# Fitting a helical minibinder to an Arc family protein

A lone glycine interrupts a long helical stretch of leucines, isoleucines, alanines and charged residues, leaving a spot with no side chain at all. It belongs to our target, an Arc family DNA-binding protein from Enterobacteriaceae.

Target sequence: MSAYKNSKSQMTTVRIPPGVMEGMATARRRGESNAAFIVRAVRGELARRQSEGLINPLVDSLNVLKRVEEISAEAGDAIRKIASIAATERQRREKCGN

The binder has 74 residues and two main helices.

Starting design: HPSEKDLAEEAKAAVKAFNKAKGEFEEFFKDIDKEIEKSKGDPELEEFFKEMKKIVEKEFKELERRAEEALAKL

Backbone model:
């Protein structure tokens, strides 16, 4: 275990590919250290992953509810069409029965 | 990103759509029962409306089944 703990921070060691190091040097803000950029990036990734843990169940639930809407709309369209057919057949038979 | 507010809004929309469809089936059943009664003197017409009622009853049960199956995934 290479991580050390004190009252305010813990240290860990990582190897970063040279292209990523170059990208960080280009993308960091004026006066921002590499360490500050990395902490900011990790906080962003943690927030994104926390949101994913909430988002996937919410997306699934929204999709289920949208499916219920679609099923209901399809059924409504079908019943309106059947009602029209019944009305037409009734009129046809009334005319022919005379 | 979806939120709890988005989920609540979609739940309201889904309930509304389902109740609207259910109401349309119930109105059809009222209307078809009236047509069946009016057709008592015409066996061919009476049978037509009775068979149509059976078909729509199956469609209504299928609506309920599909909606319940979808909601079970919540």
């Amino acid at each position: 275990m290479s991580a050390y703990k004190n009252s305010k921070s813990q240290m860990t060691t990582v190897r970063i590919p040279p292209g990523v190091m170059e990208g960080m040097a280009t993308a960091r803000r004026r006066g921002e250290s590499n360490a500050a950029f990395i902490v900011r990036a990790v906080r962003g990734e943690l927030a994104r992953r926390q949101s994913e843990g909430l988002i996937n169940p919410l997306v699934d639930s929204l999709n289920v509810l949208k499916r219920v809407e679609e099923i209901s709309a399809e059924a409504g369209d079908a019943i309106r069409k059947i009602a029209s057919i019944a009305a037409t057949e009734r009129q046809r038979r009334e005319k022919c029965g005379n | 990103h979806p939120s709890e507010k988005d989920l609540a809004e979609e739940a309201k929309a889904a309930v509304k759509a389902f109740n609207k469809a259910k109401g349309e089936f119930e109105e059809f059943f009222k209307d078809i029962d009236k047509e069946i009664e009016k057709s008592k003197g015409d066996p061919e017409l009476e049978e037509f409306f009775k068979e149509m009622k059976k078909i729509v009853e199956k469609e209504f049960k299928e609506l309920e089944r599909r909606a319940e199956e979808a909601l079970a995934k919540l």

Every structure and binding effect here is computed, not measured. Each trial makes substitutions in the parent sequence, the best design so far, and is compared with it.

## 1. A21->L and F48->P

Binder A21 is in the first helix and F48 in the second. The starting design has no reliable placement on the target, so neither has known contacts. What's the likely effect of these substitutions?

Result: Likely a loss in binding. The placement stays uncertain. Proline lacks the backbone NH that helices rely on and may disturb the second helix.

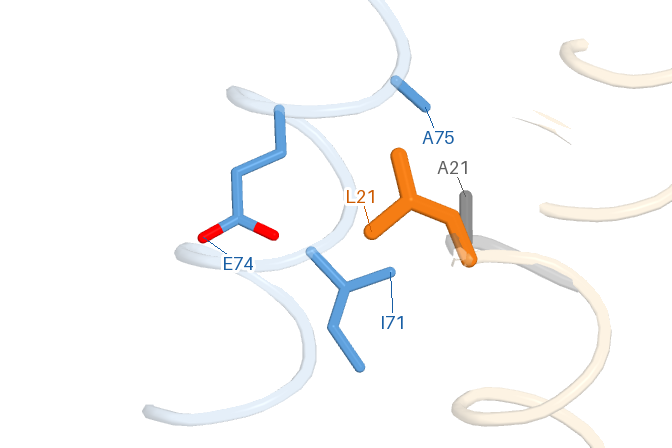
A21->L near target I71, E74 and A75, with the old binder laid onto the new pose; the old side chain is gray, the new one orange and the target's residues blue. Throughout, dashed lines are the polar contacts of just the one model drawn; the text goes by what most predictions agree on, which may be fewer bonds.

## 2. A21->T and E35->L

These substitutions add a hydroxyl and remove a charge in the binder's first helix. Does the variant retain less affinity than the parent sequence?

Result: Yes, it is predicted to retain less. There is still no trustworthy interface to explain why.

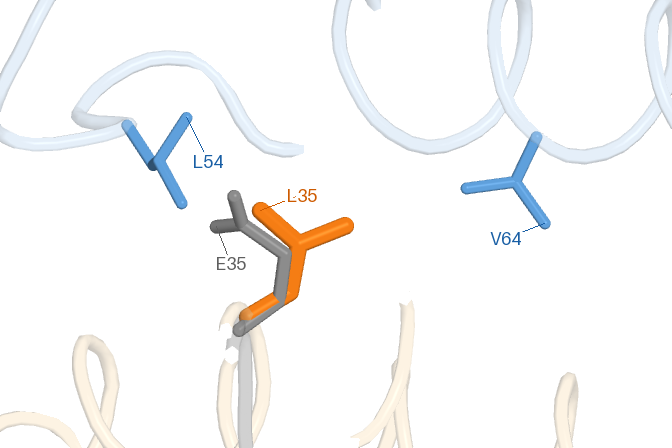
E35->L near target L54 and V64, with the old binder laid onto the new pose.

## 3. E35->F and L63->Y

Each binder helix receives an aromatic ring. Does this variant bind the target better or worse than the parent sequence?

Result: Worse, by prediction. Rings can bury plenty of surface, but these bring no definite binding mode.

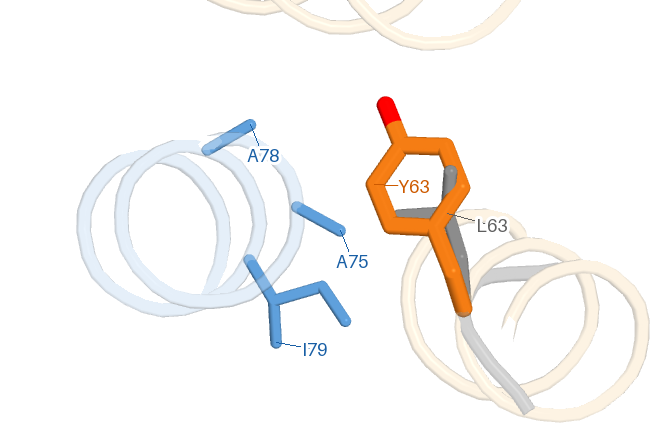
L63->Y near target A75, A78 and I79, with the old binder laid onto the new pose.

## 4. L7->I and A14->G

Both binder positions lie early in the first helix. What should we expect from these substitutions?

Result: Likely weaker binding, with the pose unresolved. Both newcomers favor helices less than the residues they replace, which may contribute.

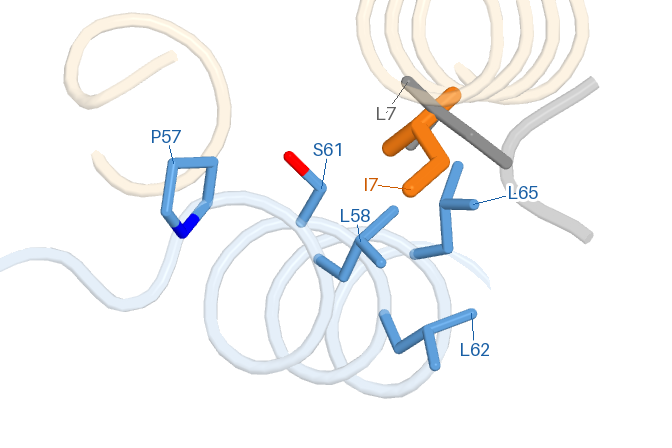
L7->I with target P57, L58, S61, L62 and L65.

## 5. F28->Y and M52->Y

Tyrosine replaces a hydrophobic residue in each binder helix. Does the variant hold less affinity than the parent sequence?

Result: Yes, the model expects less. Burying hydroxyls without partners could be costly, but the pose is too uncertain to tell.

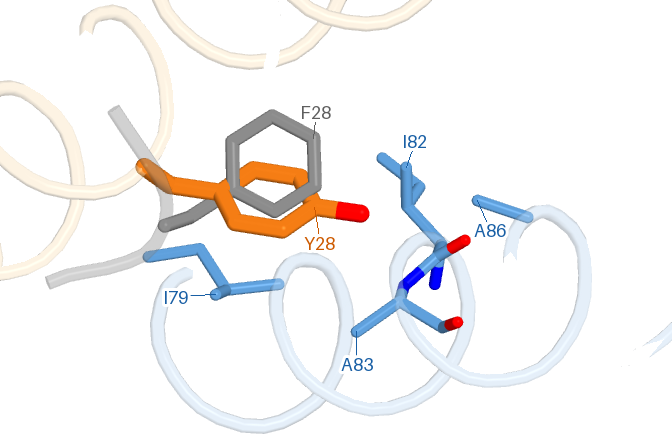
F28->Y with target I79, I82, A83 and A86.

## 6. P2->E

A flexible, charged residue replaces the rigid proline in the binder's opening loop. Does the binder fare better or worse against the target?

Result: Worse, as computed. The loss belongs to this substitution alone, though no dependable contacts account for it.

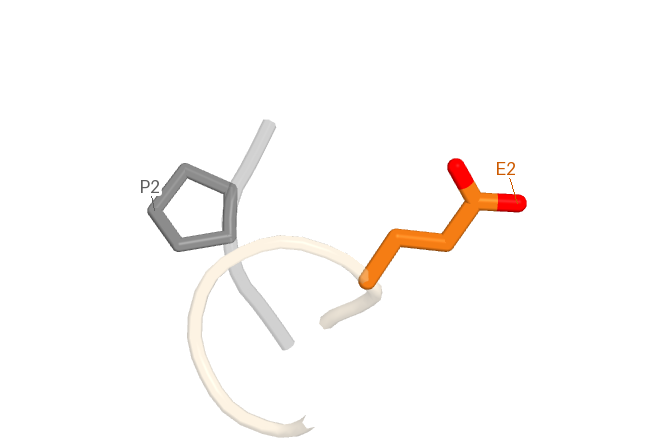
P2->E, with the old binder laid onto the new pose and no target residue close enough to draw.

## 7. S3->M and M52->V

The binder's opening loop gains a methionine, while its second helix trades one for a shorter valine. What's the likely effect?

Result: Likely a loss. The binder again finds no clear position, leaving the cause open.

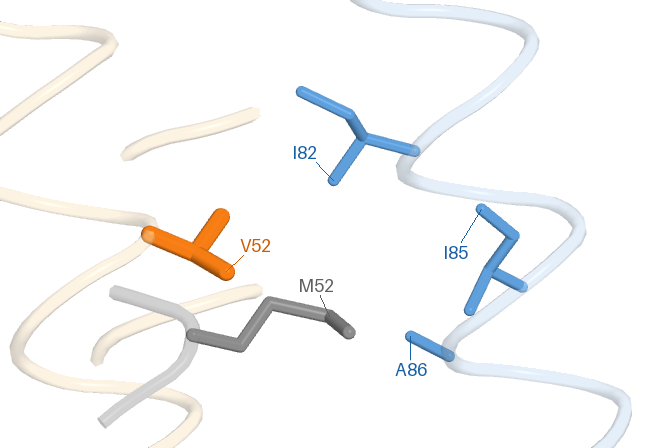
M52->V with target I82, I85 and A86.

## 8. A21->T and E46->L

Threonine returns to the binder's first helix, now paired with a leucine in the second. Neither old residue has established contacts. Does this variant retain less affinity?

Result: No, it is predicted to hold more, and it becomes the parent sequence. A defined pose appears. Binder T21 hydrogen-bonds to the backbone of target S72 and nestles against S72, A75 and the glycine, G76. L46 makes no consistent target contact.

A small polar side chain plausibly suits this shallow spot, where the backbone is accessible. Yet the same threonine was part of a losing pair in trial 2, so it cannot take sole credit.

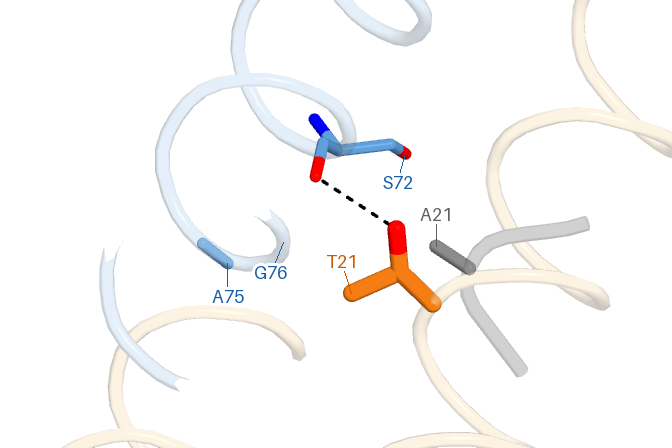
A21->T with target S72, A75 and G76.

## 9. E4->Y and L45->F

Binder E4 only grazes target L58, while L45, in the second helix, rests against target R93. With aromatic rings at both positions, does the binder hold the target more tightly or more loosely than the parent sequence does?

Result: Much more loosely, in the prediction. The defined pose disappears. Phenylalanine might crowd R93, but the tyrosine could equally be responsible.

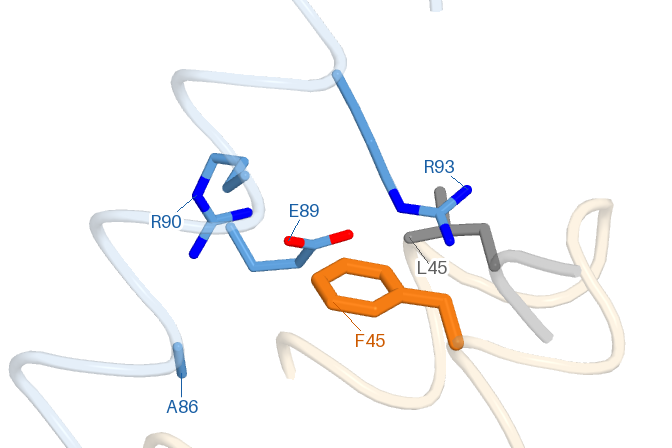
L45->F with target A86, E89, R90 and R93.

## 10. A17->K and L45->T

Binder A17, in the first helix, lies against target E69, and L45 against R93. What's the likely effect of these more polar residues?

Result: Likely a large loss in binding, and the pose is no longer reliable. Lysine beside glutamate looks attractive, but a spot that fits alanine may lack room for it. The threonine's share is unknown.

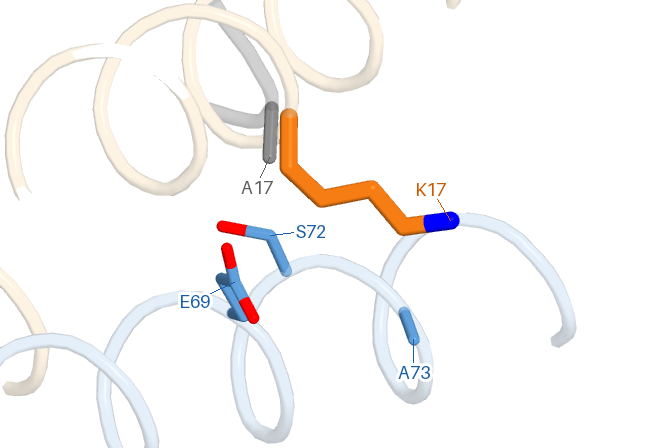
A17->K with target E69, S72 and A73.

## 11. E10->W

Binder E10, in the first helix, touches target L62, L65 and K66 and sits near the like-charged E69. Does a tryptophan variant retain less affinity?

Result: Yes, far less is predicted, with no credible pose. Removing the repulsion is not enough. Perhaps the bulky ring fits poorly here in this parent sequence.

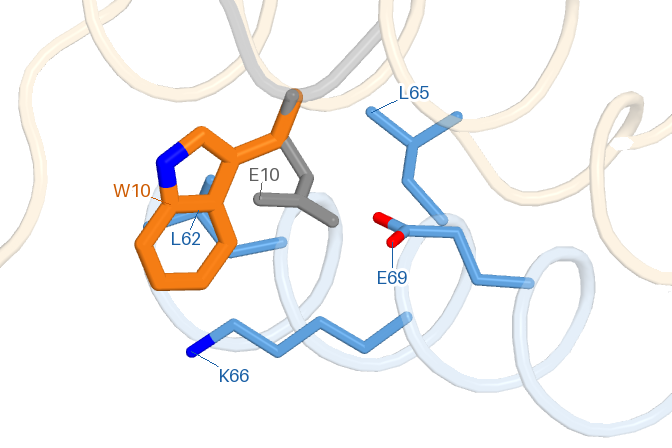
E10->W with target L62, L65, K66 and E69, the variant laid onto the earlier design's pose.

## 12. L63->F

Binder L63, in the second helix, leans on target I71 and A75. Does a phenylalanine variant bind better or worse than the parent sequence?

Result: Far better, by prediction, and F63 is carried forward. It keeps those contacts and also reaches target S72. The broad ring probably covers this patch of small and hydrophobic residues more fully, next to where binder T21 sits. As the only substitution, it earns the credit.

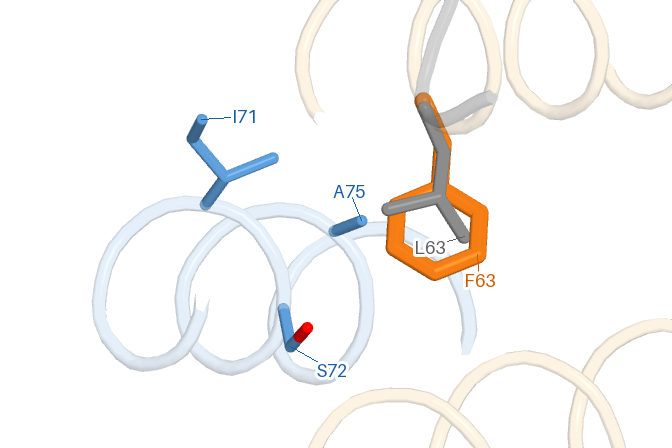
L63->F with target I71, S72 and A75.

## 13. E35->K and L45->G

Binder E35 touches target R90 and forms a salt bridge with it, while L45 lies against R93. What's the likely effect of reversing one charge and removing the other side chain?

Result: Likely a gain in binding, and both substitutions join the parent sequence. K35 gives up the salt bridge but lies along target A86 and R90, and G45 hardly meets R93. Elsewhere, binder S39 gains a hydrogen bond to R90, D42 meets R93, and E24 meets R80.

The binder may be settling into a closer fit that outweighs the lost charge pair. Neither substitution is tested alone, so they share the credit.

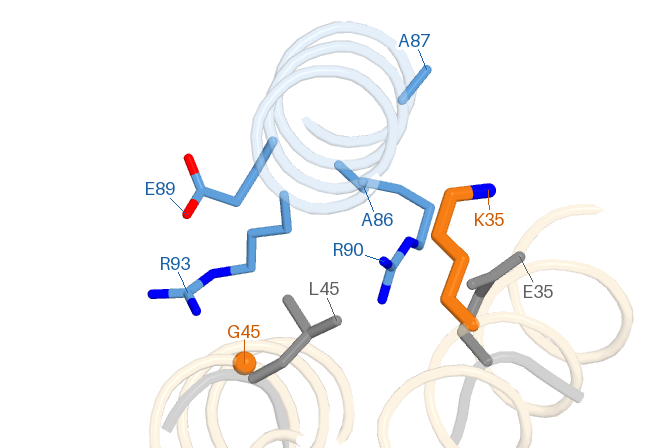
E35->K and L45->G with target A86, A87, E89, R90 and R93.

## 14. T21->P

Binder T21 contacts target S72, A75 and G76 and hydrogen-bonds to the S72 backbone. Does a proline variant hold less affinity?

Result: Yes, much less is expected. The binder adopts a different pose, with P21 against target A78. Proline removes the hydroxyl and can kink a helix, and either could explain the loss.

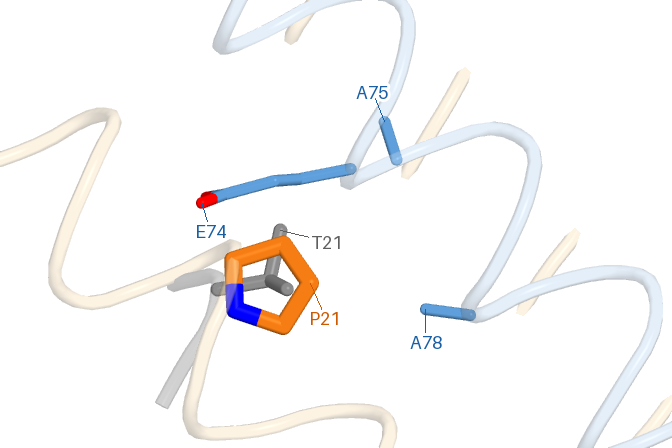
T21->P near target E74, A75 and A78, with the old binder laid onto the new pose.

## 15. L7->F

Binder L7 sits against target S61, L62 and L65. Does phenylalanine strengthen or weaken the binder's hold on the target?

Result: Neither; predicted binding looks about equal, and L7 stays. F7 keeps S61 and L65 but loses L62. This patch seems to accept either hydrophobic side chain without rewarding extra size.

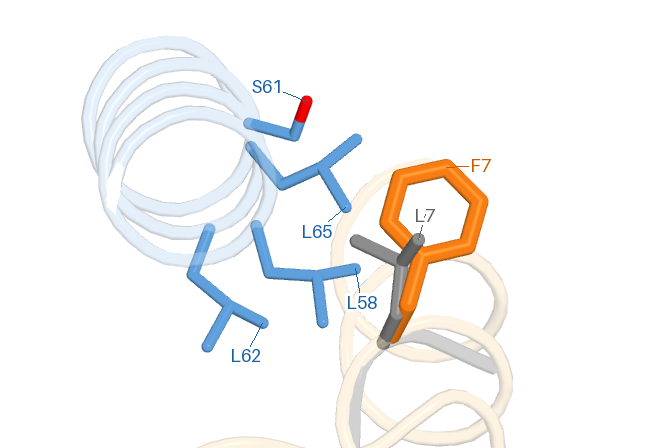
L7->F with target L58, S61, L62 and L65.

## 16. E10->W and F63->Y

Binder E10 touches target L62, L65 and K66 near E69, while F63 covers I71, S72 and A75. What's the likely effect of these substitutions together?

Result: Likely a loss in binding. W10 now has a defined position, against target L58, S61, L62 and L65. Y63 keeps the ring's contacts and adds a hydrogen bond to S72, and binder K35 gains A87. However, binder L7 loses L62 and T21 loses A75.

The larger residues may displace their neighbors. Trial 11 casts suspicion on tryptophan, but tyrosine is not cleared.

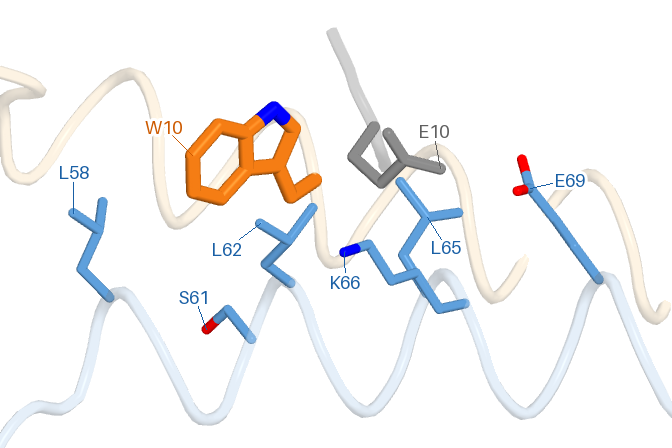
E10->W with target L58, S61, L62, L65, K66 and E69.

## What this target wants from a binder

The best design comes from trial 13 and carries A21->T, E35->K, L45->G, E46->L and L63->F. It has a confidently modelled interface and is predicted to bind far better than the start.

Final design: HPSEKDLAEEAKAAVKAFNKTKGEFEEFFKDIDKKIEKSKGDPEGLEFFKEMKKIVEKEFKEFERRAEEALAKL

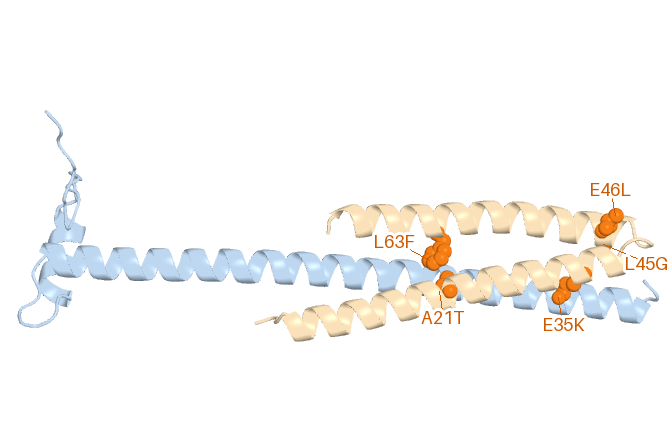
The final complex, with the target pale blue, the binder pale orange and the side chains that differ from the start as orange spheres.

The predictions favor a long hydrophobic seam along the target's helix. At its center, they prefer a small hydrogen-bonding residue, binder T21, against target S72, A75 and G76, with an aromatic F63 alongside covering I71, S72 and A75. Phenylalanine there is the clearest single improvement.

On one side, binder P2, L7 and A14 meet the target's hydrophobic run from L58 to V68, with leucine or phenylalanine serving at position 7. On the other, binder F25, F28, F49, M52 and V56 cover the stretch from A75 to A86, though their individual contributions are untested.

Polar residues meet the target's arginines: binder E24 forms a salt bridge with R80, D42 and E44 do so with R93, and S39 hydrogen-bonds to R90. Lysine at 35 and glycine at 45 are favored as a pair.

The predictions argue against proline at binder position 21, tryptophan at 10 and, less certainly, lysine at 17. Here, fit appears to matter more than added bulk or any one promising charge pair.